Designing a minibinder against a Listeria thioredoxin family protein

A helical protein surface that mixes oily side chains with amides and carboxylates poses an awkward chemical problem. Covering the nonpolar groups can drive association, but covering their polar neighbours strips away water that the binder must compensate for, and the helices leave little slack for a poor fit. The target here, a thioredoxin family protein from Listeria, presented such a surface.

Target sequence: MEIWQKTQFEQQLAERRDFILYFYTPTCGVCQLAGQLIEFVEAAQPERHFAKADLNFFPDVAEQHHIRSVPALLKYQNGQLQKISYELNNVTSIFEFVTAD

The starting design was a helical minibinder of 93 residues that could not be placed on the target with any certainty.

Starting sequence: MSRLEEKREEYKELAAEFLRFVVENKDKMSAKQRRLDDRIQDLMIEAAQGDIERALREAERFLDEHKDELTEAQLKFLRKFIRILEELIELLD

Structure prediction before any mutation:
């Protein structure tokens, strides 16, 4: 899973891209498991663009979208946030979240 | 890529294959078959959390206890899963 800096995220918004963005922090104990489950879903969905980012470097995004905690999974379509999931402990639920268009 | 990294990629690919199979066949499975798939997912999660030896023992027990109840696809997945876990343990020693 590709790691994004803020400039890559901003480019994706400007280009009105579809993507799945996983927010974590280095101090989040459960984020390692959530990240591994999301990687299984990424491998199962090679046509979709997945990325991860450290939420500490995205305070404006956290405030704008009312991101309550990490791990958080965000689905963007045409550069617009569509939905957020915080329930990232079940790989099938993550898969259904990612693929529900 | 190291042998360990290659085997970890192989594990992720197997997990993805299983996940696609479960989702594609969800409406075709009996309630019993869905519960067996849920158990297999739990084993997969346990291995991803780094408890590979425990996941291996539980997978072997699950296969032995349920082999007559599992589909050919579930059996094939479980046997590949067990082999990958055995190889990961050897590479981590």
């Amino acid at each position: 899973m590709e790691i994004w800096q803020k400039t890559q995220f901003e480019q994706q918004l400007a280009e009105r891209r579809d993507f799945i963005l996983y927010f974590y922090t280095p101090t989040c104990g459960v984020c390692q498991l959530a990240g591994q489950l999301i990687e299984f879903v990424e491998a199962a969905q090679p046509e979709r663009h997945f990325a991860k980012a450290d939420l500490n470097f995205f305070p404006d995004v956290a405030e704008q979208h009312h991101i309550r905690s990490v791990p958080a999974l965000l689905k963007y379509q045409n550069g617009q946030l569509q939905k957020i999931s915080y329930e990232l402990n079940n790989v099938t639920s993550i898969f259904e979240f990612v693929t529900a268009d | 890529m190291s042998r360990l990294e290659e085997k970890r990629e192989e594990y992720k690919e197997l997990a993805a294959e299983f996940l696609r199979f479960v989702v594609e066949n969800k409406d075709k499975m009996s309630a019993k078959q869905r519960r067996l798939d849920d158990r297999i997912q739990d084993l997969m999660i346990e291995a991803a959390q780094g408890d590979i030896e425990r996941a291996l023992r539980e997978a072997e027990r699950f296969l032995d206890e349920h082999k007559d109840e599992l589909t050919e696809a579930q059996l094939k997945f479980l046997r590949k899963f067990i082999r990958i876990l055995e190889e990961l343990i050897e590479l981590l020693d």

All structures and outcomes below were computed rather than measured, so every statement about binding is a prediction. A script chose the mutations, and each mutant was made from the best design so far and compared with it.

1. K12E was predicted to destabilize the complex and was dropped. It swapped a positive charge for a negative one in helix 1 of the binder. Neither version had a reliable position on the target, so there were no contacts to explain the result.

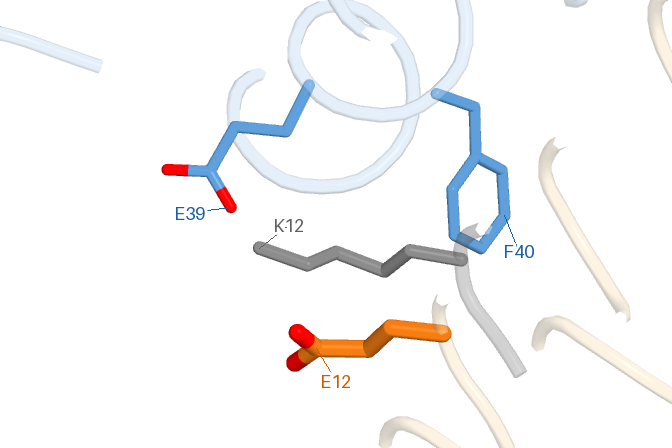
K12E is shown with target Glu39 and Phe40, with the old side chain in gray, the new one in orange and the target's residues in blue. These views use one predicted model apiece and draw its polar contacts as dashes; the discussion ignores those that don't recur across predictions.

2. L88I was predicted to stabilize the complex, and this mutant became the best design so far. The binder could now be placed on the target, although its new Ile88, in helix 4, made no consistent contact there. Moving the branch point of the side chain may have adjusted the binder's own packing, but the contacts did not reveal the cause.

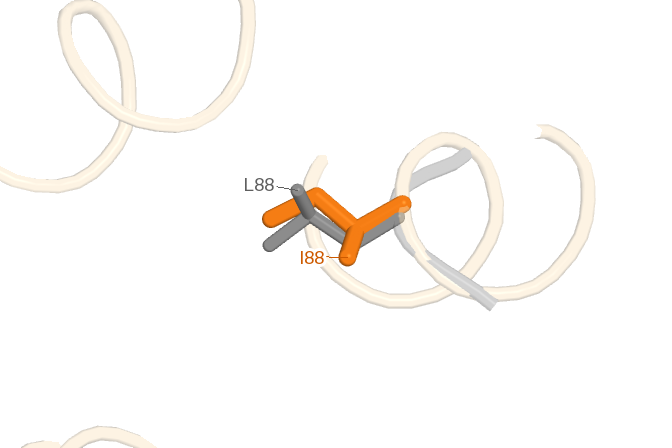
L88I is shown with the old binder laid onto the new pose and no target residue near enough to draw.

3. With Q49N, the prediction was a less stable complex, so Gln49 stayed. In helix 2 of the binder, that glutamine had brushed target Leu33 and Gln36. Asparagine carries the same amide on a chain one carbon shorter, and with it the binder's placement became uncertain again. Such light contacts hardly accounted for that, though the interface may still have been fragile.

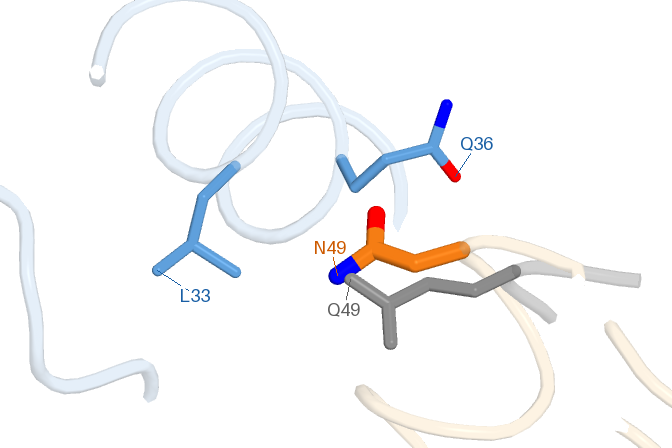
Q49N is shown beside target Leu33 and Gln36.

4. K12L was predicted to destabilize the complex and was set aside. Binder Lys12 had only grazed target Ala43, and the leucine mutant had no dependable binding mode. That left no way to tell how the leucine itself suited the nearby surface.

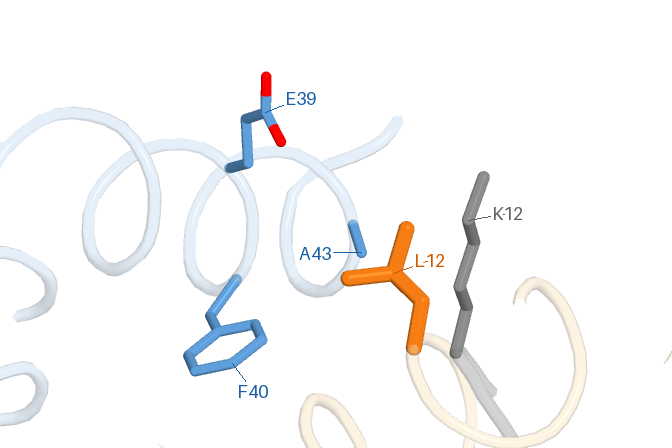
K12L is shown with target Glu39, Phe40 and Ala43.

5. Q41F stabilized the predicted complex and was carried forward. In helix 2, binder Gln41 had rested against target Val91 and formed a hydrogen bond with target Thr92. Phenylalanine kept the Val91 contact and gave up the hydrogen bond. Elsewhere, binder Leu19 settled against target Ala44 and binder Met44 against target Phe40, while binder Arg20 and Ala48 lost their packing with target Phe95 and Phe40, respectively. A ring beside a valine, together with this rearranged nonpolar packing, probably outweighed the lost polar bond.

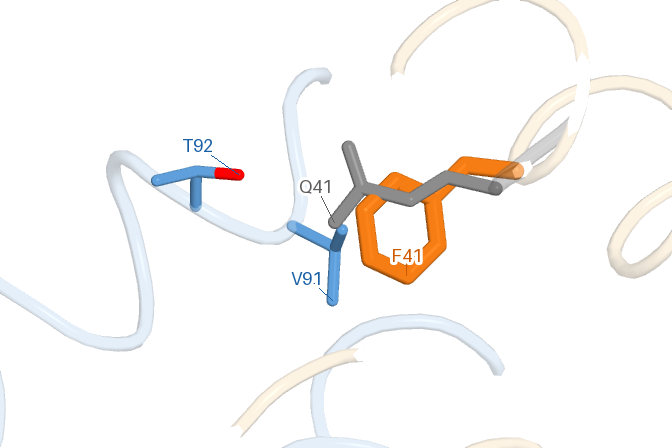
Q41F is shown next to target Val91 and Thr92.

6. V22N was predicted to destabilize the complex, and the valine was retained. Both side chains at this helix 1 position only skimmed target Thr92, so the interface offered little explanation. Asparagine is polar and a poor helix former, and it may have unsettled the binder itself.

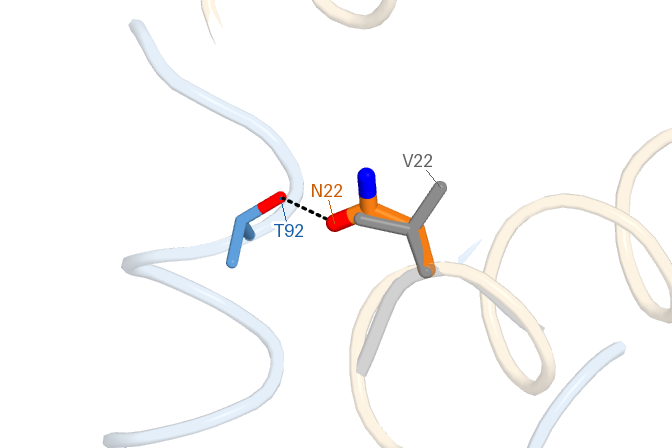
V22N is shown with target Thr92.

7. R20F brought a large predicted destabilization and was discarded. Binder Arg20, in helix 1, had been in light contact with target Ala43 and Ala44. The phenylalanine instead lay against target Phe95, and binder Leu19 lost its packing with target Ala44. Pairing aromatic rings can look attractive, but here the new contact seemed to come at the expense of a better fit next door.

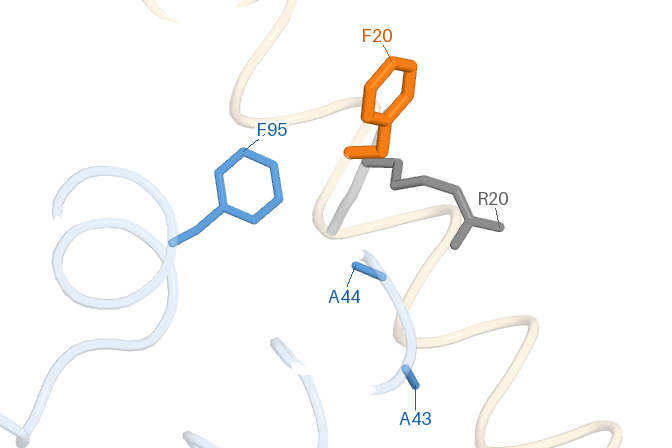
R20F is shown with target Ala43, Ala44 and Phe95.

8. K12L, now made on the Q41F/L88I design, was predicted to stabilize the complex and was kept. Where the binder's lysine had just reached target Ala43, leucine packed against both Ala43 and Phe40, a natural match for a methyl group and an aromatic ring. The same mutation had fared worse before Q41F, which suggested that leucine helped only once the neighbouring interface held it in position.

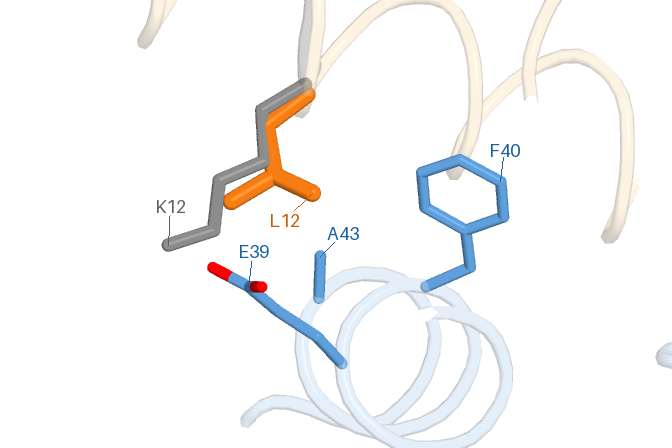
K12L is shown alongside target Glu39, Phe40 and Ala43.

9. Q49N, tried on the updated design, left predicted stability about the same and was not adopted. The binder exchanged a faint contact with target Leu33 for faint ones with target Gln32 and Gln36. Neither amide appeared to contribute much.

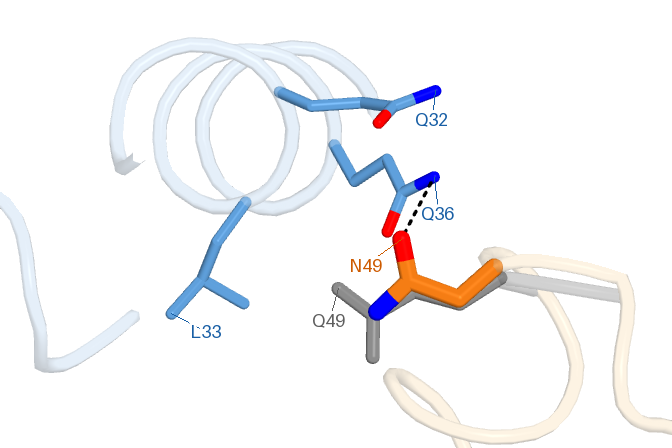
Q49N is shown with target Gln32, Leu33 and Gln36.

10. A16V was predicted to destabilize the complex strongly, so Ala16 remained. This helix 1 alanine sat directly against target Ala43 and Ala44, as did the valine. However, binder Tyr11 lost its packing with target Phe40, and binder Leu19 lost its packing with target Ala44 and Thr92. A new hydrogen bond from binder Asp38 to target Asn90 did not compensate. The extra methyl groups probably acted as a wedge between closely fitted helices.

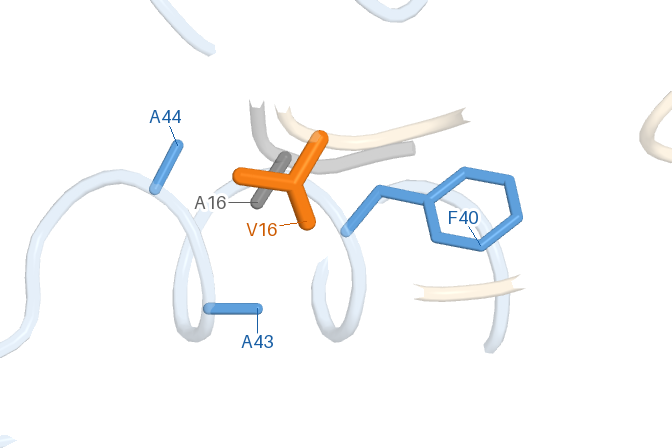
A16V is shown with target Phe40, Ala43 and Ala44.

11. M44F made little difference to predicted stability, and the methionine stayed. Either side chain at this helix 2 position lay against target Phe40, but with the ring in place, binder Tyr11 no longer did. Any benefit of the aromatic pairing may have been cancelled by that loss.

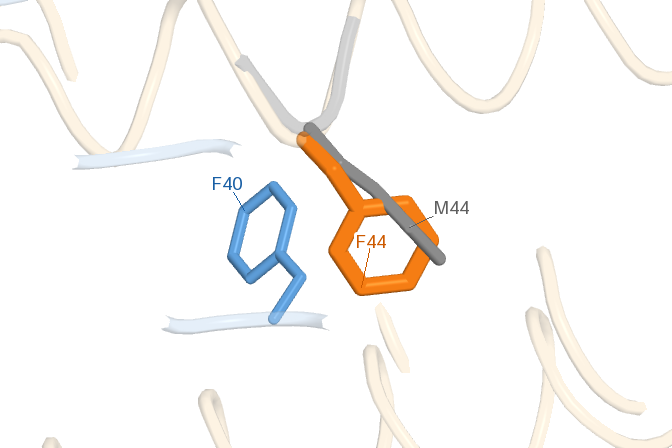
M44F is shown beside target Phe40.

12. A15E sharply destabilized the modelled complex and was rejected. Binder Ala15, in helix 1, had packed against target Phe40, and glutamate did too. Binder Arg20 shifted from target Ala44 to Phe95, while binder Phe41 gained contact with target Thr92. The likely cost was pressing a carboxylate against a nonpolar ring, where it would shed water without gaining a charged partner.

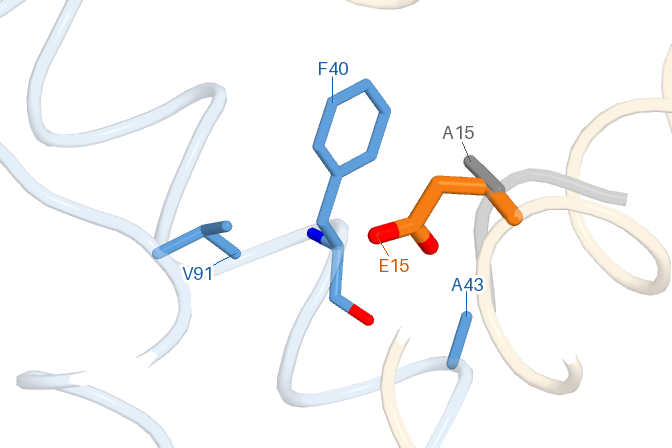
A15E is shown with target Phe40, Ala43 and Val91.

13. For L12F, the predicted destabilization was large, and leucine was retained. Binder Leu12 had spanned target Phe40 and Ala43, whereas phenylalanine engaged only Phe40. Hydrophobicity alone was apparently not enough, and the flat, rigid ring probably fitted this spot less well than the branched leucine.

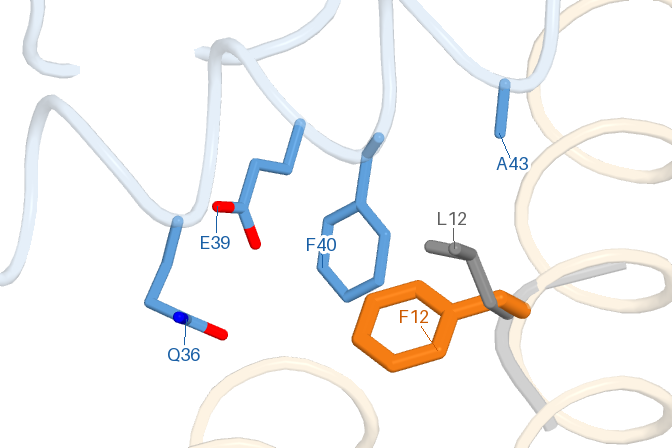
L12F is shown with target Gln36, Glu39, Phe40 and Ala43.

14. I45A was predicted to stabilize the complex and joined the best design so far. Binder Ile45, in helix 2, had packed against target Leu37 and Phe40. Despite being smaller, alanine kept both contacts and added target Gln36. Binder Asp38 also gained a hydrogen bond to target Asn90, while binder Arg20 eased away from target Ala44. Removing bulk plausibly let helix 2 sit closer to the target, and alanine's preference for helices may also have helped.

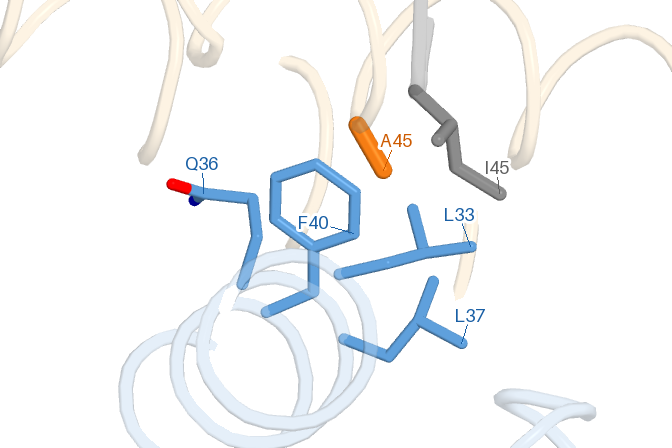
I45A is shown with target Leu33, Gln36, Leu37 and Phe40.

15. Q49N, made with Ala45 in place, was predicted to be roughly neutral and was not carried forward. Binder Gln49 by now rested against target Gln32. Asparagine kept that contact and added a hydrogen bond to the Gln32 backbone. A bond at the rim of an interface competes with water, which may explain why it brought no clear gain.

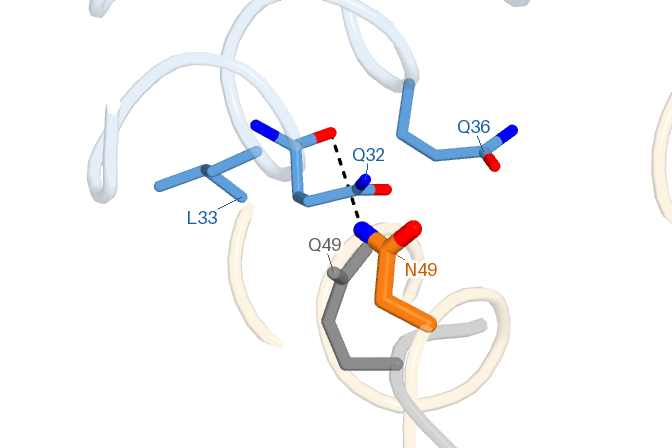
Q49N is shown near target Gln32, Leu33 and Gln36.

16. F41W destabilized the computed complex, so Phe41 stayed. Tryptophan preserved the contact with target Val91 and also reached target Phe40, but binder Ala45 lost its packing with target Leu37 and Phe40. The larger ring seemed to prop helix 2 away from the target one turn along.

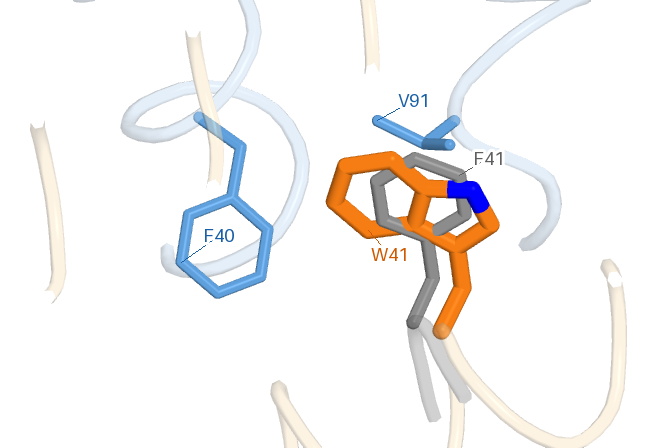
F41W is shown with target Phe40 and Val91.

17. R20K left the predicted stability essentially unchanged, and arginine was kept. Binder Arg20 had lightly touched target Ala43 and Ala44, while lysine packed more fully against Ala44. Both are long, flexible and positively charged, which probably made them interchangeable at a position where phenylalanine had been costly.

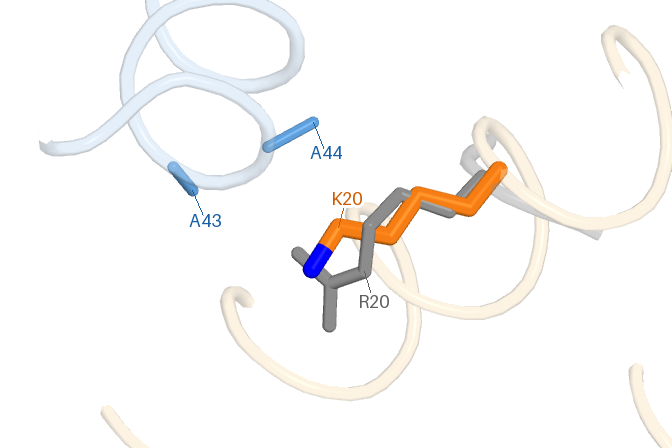
R20K is shown beside target Ala43 and Ala44.

The best design overall was K12L/Q41F/I45A/L88I. It was predicted to form a far more stable complex than the starting design, and its interface was modelled with confidence.

Final sequence: MSRLEEKREEYLELAAEFLRFVVENKDKMSAKQRRLDDRIFDLMAEAAQGDIERALREAERFLDEHKDELTEAQLKFLRKFIRILEEIIELLD

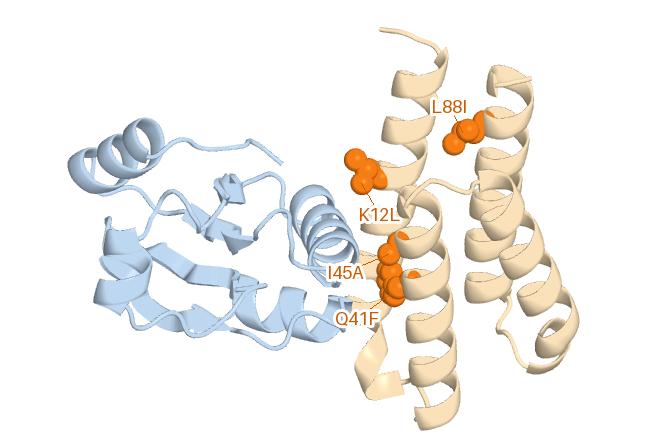
The whole final complex is shown with the target in pale blue, the binder in pale orange and the side chains that differ from the start as orange spheres.

Against this target, the predictions favored a close, mostly nonpolar fit by binder helices 1 and 2. Target Phe40 was the hub, surrounded by binder Tyr11, Leu12, Ala15, Met44 and Ala45. Binder Leu19 bridged the target's helices, touching Val41 and Ala44 on one and Val91, Thr92 and Phe95 on the other, while binder Val23 and Phe41 covered target Phe95 and Val91, respectively. Around this core, binder Lys26 formed a salt bridge with target Glu96, binder Asp38 bonded to target Asn90, and binder Ala48 and Gln49 met target Gln36 and Gln32. Several of these positions were never mutated, so their importance was inferred from the model alone.

On the binder, the predictions favored alanine at positions 15, 16 and 45, leucine at 12 once phenylalanine occupied 41, and isoleucine at 88, away from the interface. They tolerated arginine or lysine at 20, methionine or phenylalanine at 44, and either amide at 49 once the interface was established. They disfavored a negative charge at 15, asparagine at 22, phenylalanine at 12 or 20, and extra bulk such as valine at 16 or tryptophan at 41. Above all, they favored side chains sized to meet the target while leaving their neighbours room to do the same.